# A Nanobody Against a Post-SET Domain-Containing Protein: Stepwise Changes at the Interface

## Starting design

The target is a post-SET domain-containing protein from Actinomycetota. The binder is a nanobody, and both chains are numbered sequentially. Every complex described here is a computer model, and every binding outcome is a prediction from such models, not a measurement.

Target sequence: MGAREERLGANEALFREVNEHVAEVAEQFIAGESPMEFSCECGDGACVEKIAMTVDEYEAVRAKATQFAVVPGHEVPDIERVVERHPNYLVIEKQDPDAEEVARETDPRT

Starting binder sequence: QVQLVESGGGSVQAGGSLRLSCAASGKTGSIAVMGWFRQAPGKEREGVAALVVLIGQTYYADSVKGRFTVSLDNAKNTVYLQMNSLKPEDTALYYCAAKIFRGGRGRVGKDWDYWGQGTQVTVSA

Predicted structure:
């Protein structure tokens, strides 16, 4: 089990949980499908970048435990691949077994 | 493990201002979101404003945007709701609430984990 993969996974899980709270708060307070700001879910614990997504777009990413939304250039190619490209964000999917395990273990929807 | 105590409610004439406070104590490091809700007699409780603690992001119901401001004093673990340009329809019992981090253990859902007792705000015409 790689320590780097665990550290990256822990940071990504933190921001994924933040974004789950953002999505739930937005649904309770804001009607409609307007874009809103979500946190970049990259492995950099110091990242403060934001991604404009609708709640529906974010929900699509969250439907898979091993997918994350990141700012372009924040992906880690040796342990994940880009599965969608959008002008302001990428959807990445973990493909390294250690990274997949962390992503599944910290899935806020299970 | 978290206690929330609201204060600052009262009576005010339309056009006036009030500032509500919600002091958090206990395991405050676990708080992910602080929020304000209100409930008028005979109506459902509704969200008013929320602040996501880690990132400082705020959200407001359409009915209060531009008039209410939520803020956080991290040193005091206290969230404020500044209410300006108050209207009679703002009359309600106002509640502070908190959602906690699950730390990757457990589902993040719609429920708020801790609630205060509420503070009454009455706005007369």

The binder sits mainly on helical surface of the target. Its CDR2 residues V52, L54 and I55 lie over a greasy patch that includes target L14, V18 and V22, while Y59 reaches V25, I30 and M36. In CDR3, F101 packs against target L14, E17 and V18, the backbone of R102, G103 and G104 hydrogen-bonds to E17, and V108 covers E17, E20 and H21. In CDR1, A32 and V33 meet target H21.

Each step modifies the parent sequence, meaning the best design so far. Changes are carried forward only when the prediction improves.

## Step 1: D111E

D111 lies late in CDR3 and makes no lasting contact with the target. The change to glutamate keeps the negative charge and adds length. With D111E, the binder is predicted to rank alongside the parent sequence, which stays as it was. E111 finds no lasting partner either, so a muted effect is unsurprising.

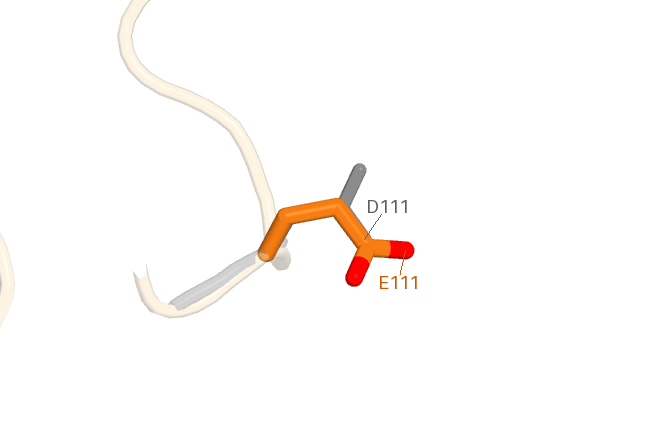
Close-up of D111E, with the old side chain in gray and the new one in orange; no target residue is close enough to be drawn. The close-ups each come from a single predicted structure, whose polar contacts are dashed; the description keeps to bonds found in a majority of the models.

## Step 2: S30N/L54V

S30, in CDR1, has no lasting target contact. L54, in CDR2, packs on target L14 and V18. Predicted binding strength for S30N/L54V seems level with the parent sequence, which is kept. N30 remains without a partner, while V54 holds V18 but gives up L14. Valine is smaller than leucine yet still greasy, which may be why the patch tolerates it.

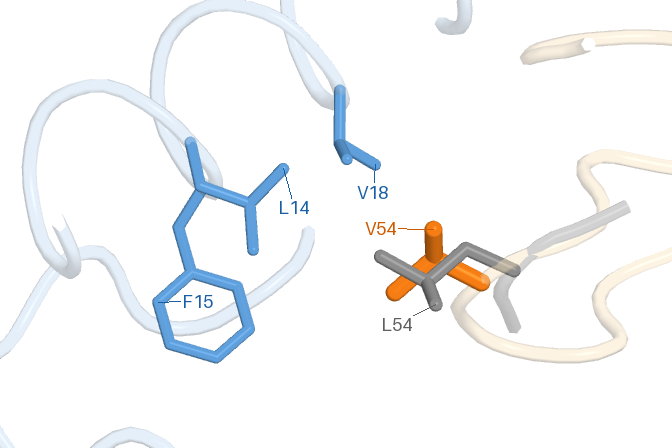
Close-up of L54V with target residues L14, F15 and V18.

## Step 3: Q57N/V108K

Q57, in CDR2, only grazes target E37. V108, in CDR3, packs on target E17, E20 and H21 and shares a backbone-to-backbone hydrogen bond with target P108. The model calls Q57N/V108K neutral for binding, and the parent sequence stands. N57 now hydrogen-bonds to the backbone of target E37 and to K50, but K108 sits near target R109, a like charge. Gains at one position may be offsetting losses at the other; the pair cannot be separated here.

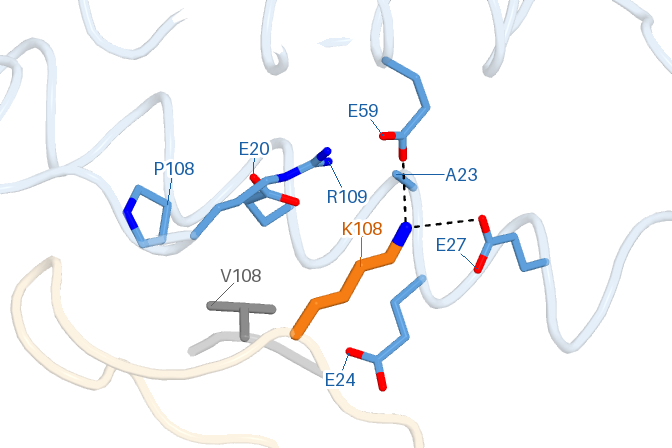
Close-up of V108K with target residues E20, A23, E24, E27, E59, P108 and R109.

## Step 4: A32H/F101N

A32, in CDR1, packs on target H21. F101, in CDR3, lies against target L14, E17 and V18. A32H/F101N likely disfavors complex formation, according to the prediction, so the parent sequence is unchanged. The model places neither H32 nor N101 reliably, so their contacts cannot be read. One plausible factor is that asparagine, small and polar, is a poor stand-in for phenylalanine on a greasy patch, though A32H may contribute.

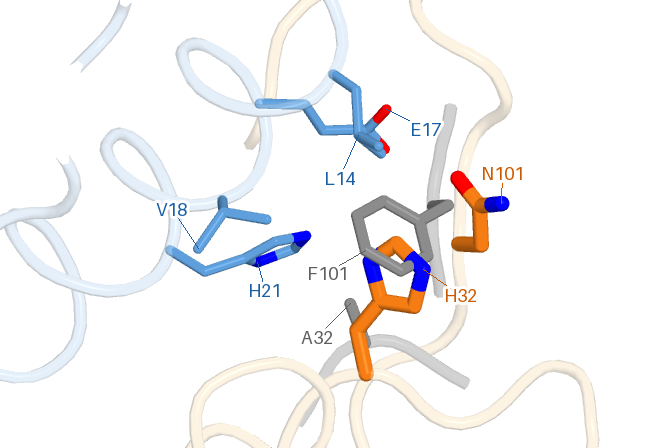
Close-up of A32H and F101N with target residues L14, E17, V18 and H21.

## Step 5: I55T/G106P

I55, in CDR2, packs on target V18 and K50. G106, in CDR3, lightly touches target P108 and T110. I55T/G106P is flagged as a possible no-op for predicted affinity, and the parent sequence is retained. T55 keeps only faint contact with target S39 and K50, while P106 packs on T110. Q57 also gains hydrogen bonds to S39 and the E37 backbone, which may help balance the lost greasy contact with V18.

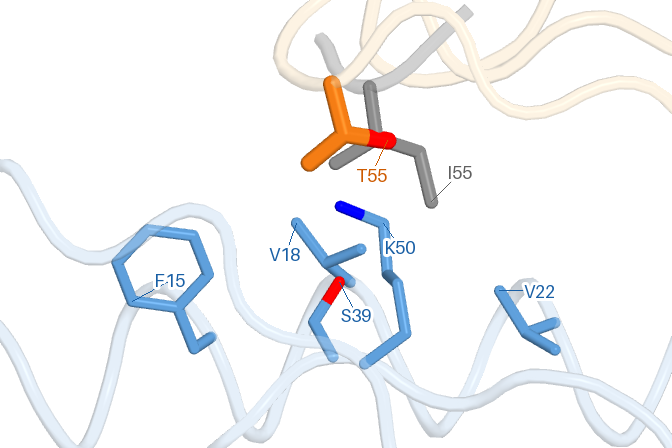
Close-up of I55T with target residues F15, V18, V22, S39 and K50.

## Step 6: L54V/R105G

L54 again starts on target L14 and V18; R105, in CDR3, has no lasting contact. The predicted binding call for L54V/R105G is unchanged relative to the parent sequence, which remains in place. V54 again keeps V18 and loses L14, and G105 only skims target E105, T106 and D107. The I55 backbone gains a hydrogen bond to K50. As in step 2, a smaller greasy side chain at position 54 appears acceptable.

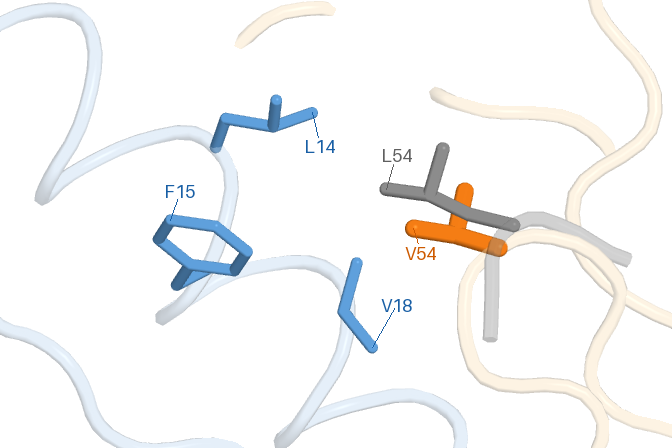
Close-up of L54V with target residues L14, F15 and V18.

## Step 7: A50S/V108Y

A50, in CDR2, packs on target F29, and V108 covers target E17, E20 and H21. With A50S/V108Y, the binder is predicted to rank below the parent sequence, which is kept. Neither new side chain has a dependable modeled position, so the contacts do not explain the drop. Serine's polarity beside F29 and tyrosine's bulk at 108 are both possible causes.

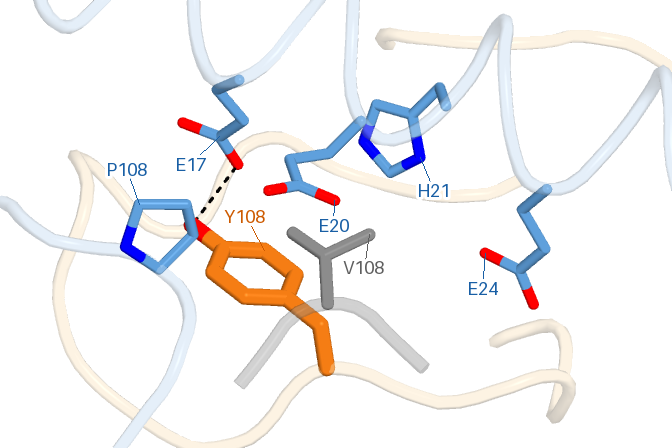
Close-up of V108Y with target residues E17, E20, H21, E24 and P108.

## Step 8: Y59L/G104P

Y59, at the end of CDR2, packs on target V25, I30 and M36. G104, in CDR3, offers a backbone hydrogen bond to target E17. Predicted binding strength for Y59L/G104P seems higher than for the parent sequence, and both changes are carried forward. L59 keeps all three contacts and adds A26; P104 gives up the E17 bond and packs on T106. Leucine, greasy and without a hydroxyl, probably suits this pocket of nonpolar residues, but the pair shares the credit.

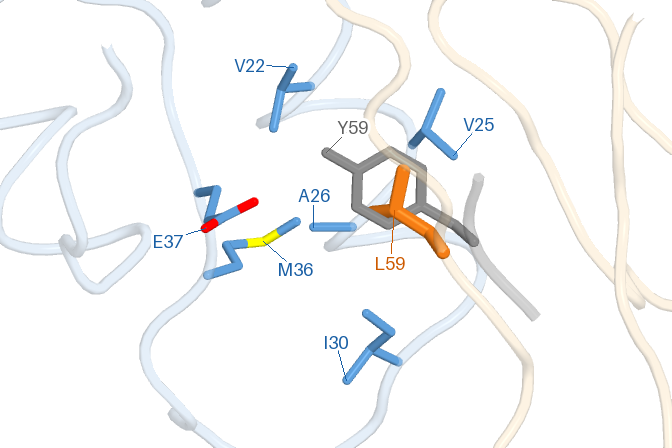
Close-up of Y59L with target residues V22, V25, A26, I30, M36 and E37.

## Step 9: Q57N

In the new parent sequence, Q57 packs on target E37. The change shortens this CDR2 side chain while keeping its amide. The model calls Q57N a clear winner for binding, by a large margin, and it joins the parent sequence. N57 hydrogen-bonds to the E37 backbone and packs on K50, even as V33, V52 and I55 each lose a greasy contact. The shorter amide apparently fits this polar edge better, and here the effect belongs to one change.

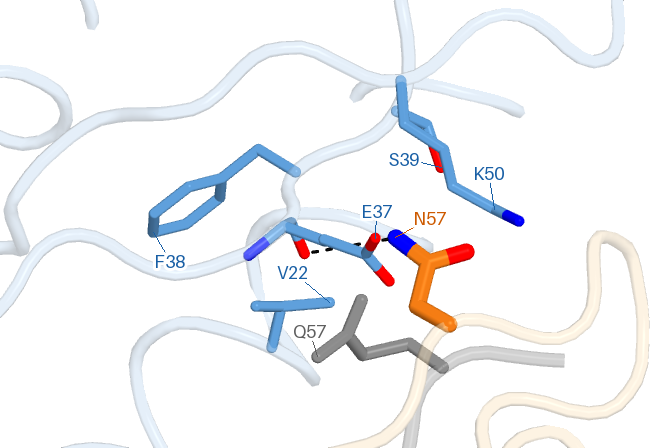
Close-up of Q57N with target residues V22, E37, F38, S39 and K50.

## Step 10: V108I/G109T

V108 now packs on target E20 and H21, and its neighbor G109 grazes E24. V108I/G109T likely disfavors complex formation in the model, and the parent sequence stays. I108 actually adds contact with E17, T109 still only grazes E24, and the backbones of I55 and K110 gain hydrogen bonds. The contacts therefore do not account for the decline; added bulk at either position is a possible cause.

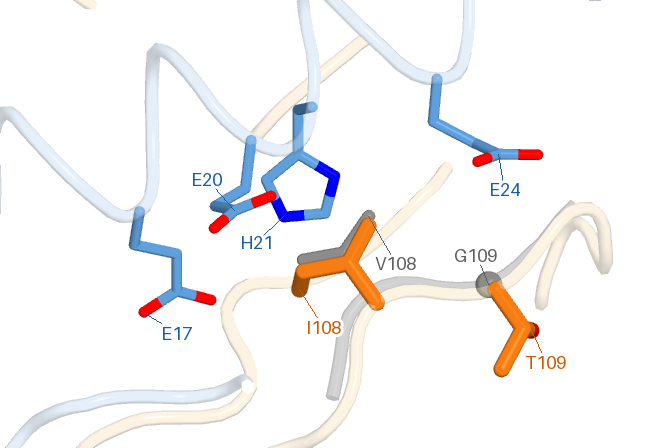
Close-up of V108I and G109T with target residues E17, E20, H21 and E24.

## Step 11: F101H/R105L

F101 packs on target L14, E17 and V18. R105 now packs on target E105 and T106 and forms a salt bridge with E105. F101H/R105L is flagged as a possible affinity loss, and a large one by prediction, so the parent sequence is unchanged. H101 bonds to E17 but abandons L14 and V18; L105 keeps only T106. Losing the greasy ring from the L14/V18 patch probably matters, though the salt bridge disappears too.

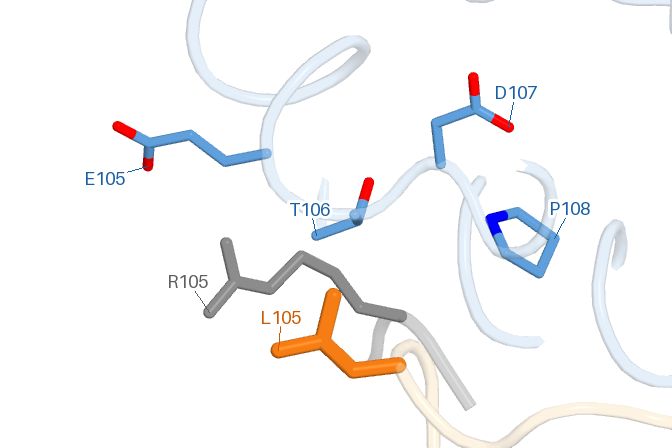
Close-up of R105L with target residues E105, T106, D107 and P108.

## Step 12: G106S/K110N

G106 lightly touches target P108. K110, in CDR3, packs on target E24 and makes a backbone hydrogen bond to Q28. The predicted binding call for G106S/K110N is weakened relative to the parent sequence, which is kept. S106 changes little, and N110 retains contact with both E24 and Q28. What asparagine lacks is lysine's positive charge, a likely attraction to E24.

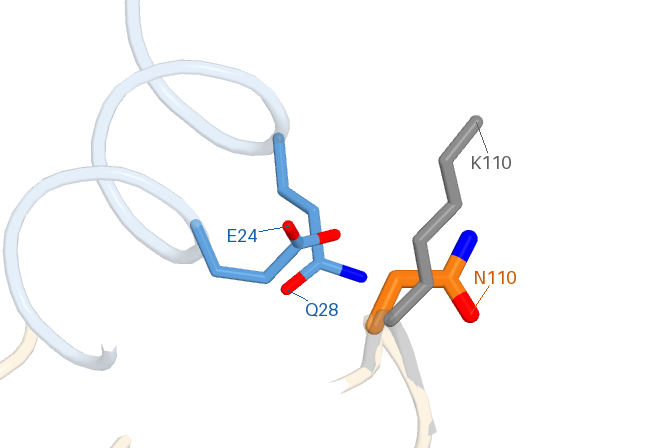
Close-up of K110N with target residues E24 and Q28.

## Step 13: N57Q/P104G

This step reverses two carried changes. N57 hydrogen-bonds to the target E37 backbone and packs on K50; P104 packs on T106. With N57Q/P104G, the binder is predicted to rank far below the parent sequence, which stays. Q57 still bonds to the E37 backbone but leaves K50 for V22, while G104 regains its backbone bond to E17. The result agrees with step 9 in favoring the shorter amide, though P104G may add to the loss.

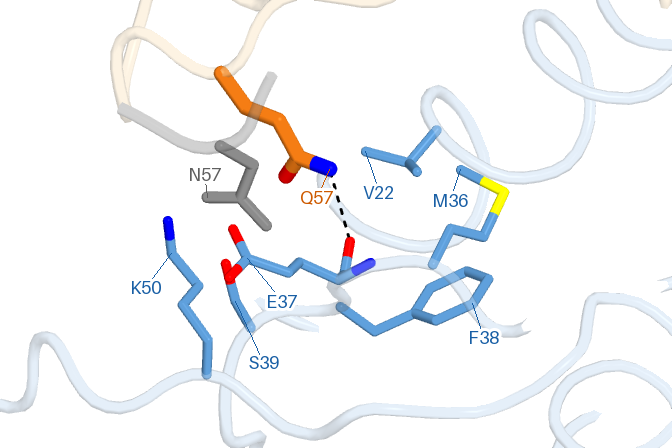
Close-up of N57Q with target residues V22, M36, E37, F38, S39 and K50.

## Step 14: L54Y/G106Q

L54 now packs on target L14, F15 and V18, and G106 grazes P108. Predicted binding strength for L54Y/G106Q seems lower than for the parent sequence, which remains. Y54 keeps L14 and F15 and hydrogen-bonds to the G45 backbone, but loses V18; Q106 still only grazes P108. A large, partly polar ring may suit this greasy patch less well than leucine.

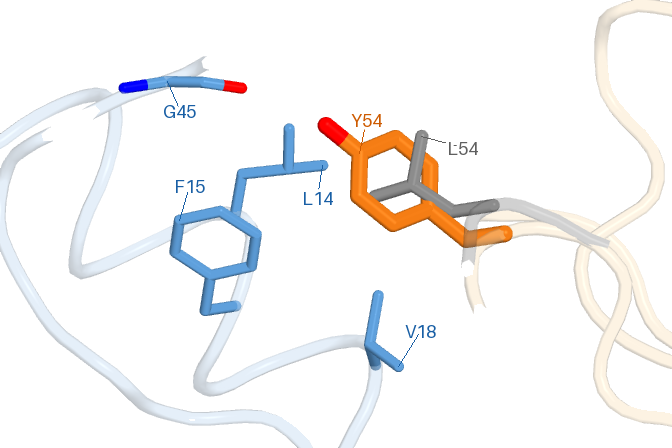
Close-up of L54Y with target residues L14, F15, V18 and G45.

## Step 15: G56D/R105G

G56, in CDR2, brushes target K50. R105 packs on target E105 and T106, with a salt bridge to E105. The model calls G56D/R105G a winner for binding, and both changes enter the parent sequence. D56 still only brushes K50, but its negative charge may be favorable near that lysine. G105 trades its side-chain contacts for a backbone-to-backbone hydrogen bond with T106. The two contributions remain unresolved.

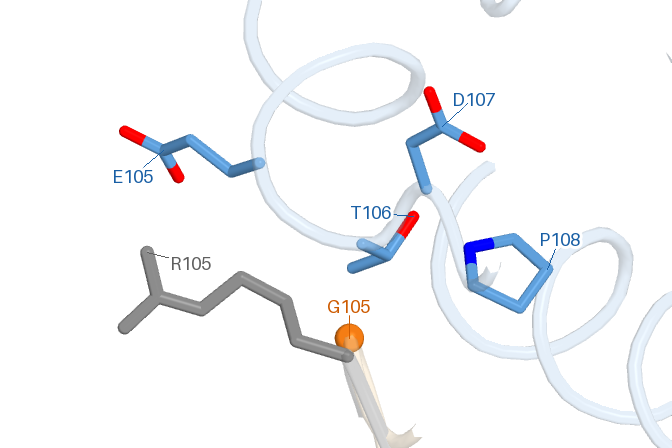
Close-up of R105G with target residues E105, T106, D107 and P108.

## Step 16: L59W/K99R

L59 packs on target A26 and M36, and K99, in CDR3, packs on H21. L59W/K99R is predicted to disfavor complex formation strongly, so the parent sequence holds. W59 shifts to V22, V25 and I30, losing A26 and M36. R99 gains a hydrogen bond to H21 and contact with E24, so the likelier problem is tryptophan's bulk, although the pair is untested apart.

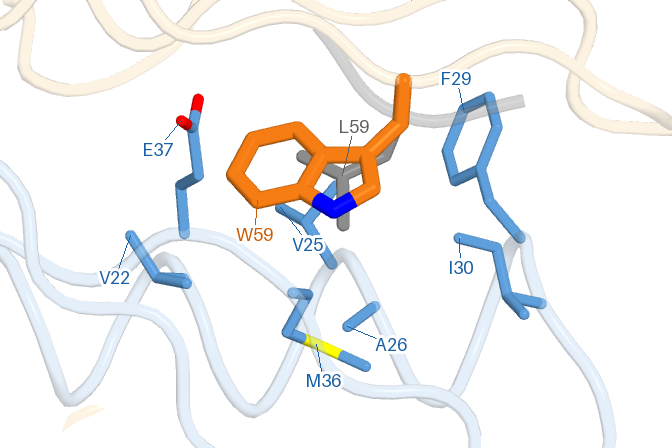
Close-up of L59W with target residues V22, V25, A26, F29, I30, M36 and E37.

## Step 17: V33I

V33, in CDR1, packs on target H21 and V25. V33I is flagged as a possible affinity loss in the model, and the parent sequence is kept. I33 touches the same two residues, but I55 loses V18 and N57 loses its hydrogen bond to K50. The slightly larger side chain may disturb neighboring CDR2 contacts; as a lone change, it carries the whole effect.

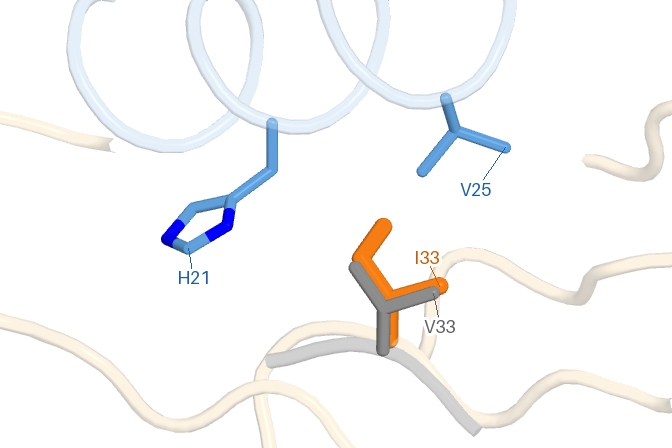
Close-up of V33I with target residues H21 and V25.

## Final design and what the target wants

The overall best is the parent sequence from step 15, combining Q57N, Y59L, G104P, G56D and R105G. It is predicted to bind far better than the starting design.

Final binder sequence: QVQLVESGGGSVQAGGSLRLSCAASGKTGSIAVMGWFRQAPGKEREGVAALVVLIDNTLYADSVKGRFTVSLDNAKNTVYLQMNSLKPEDTALYYCAAKIFRGPGGRVGKDWDYWGQGTQVTVSA

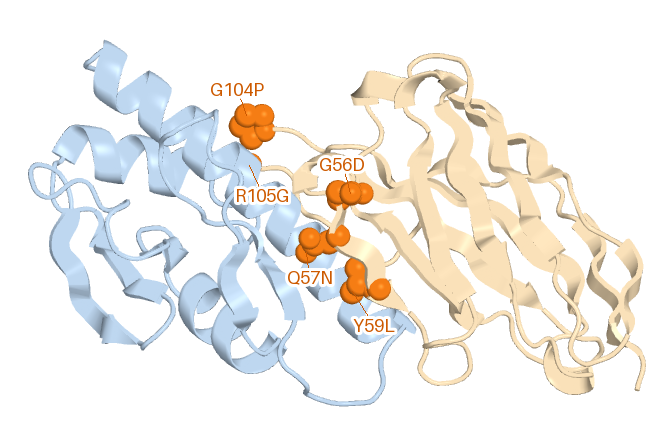
The whole final complex, with the target in pale blue, the binder in pale orange and the side chains that differ from the start as orange spheres.

The predictions favor a greasy core framed by well-fitted polar contacts. Binder position 101 should stay a large greasy aromatic over target L14 and V18: both polar replacements coincide with losses, though each came with a partner. Position 54 wants a compact aliphatic side chain; valine is tolerated in two pairs, whereas tyrosine appears in a weaker one. Position 59 seems to prefer leucine near target A26 and M36, with tryptophan best avoided, and position 33 favors valine over isoleucine.

Position 57 offers the firmest lesson: asparagine, reaching the target's E37 backbone and K50, is predicted to be much better than glutamine when tested alone. Its benefit may have been masked beside V108K in step 3. At position 108, valine remains the safest choice, since no replacement improves the prediction. Lysine at 110 plausibly complements target E24, and aspartate at 56 may complement K50.

Near the target's tail, proline at 104 and glycine at 105 belong to improved designs, but their separate value is unproven. Overall, the predictions advise against putting polar groups on the greasy patch, adding bulk where the fit is already close, or judging a change by its contacts alone.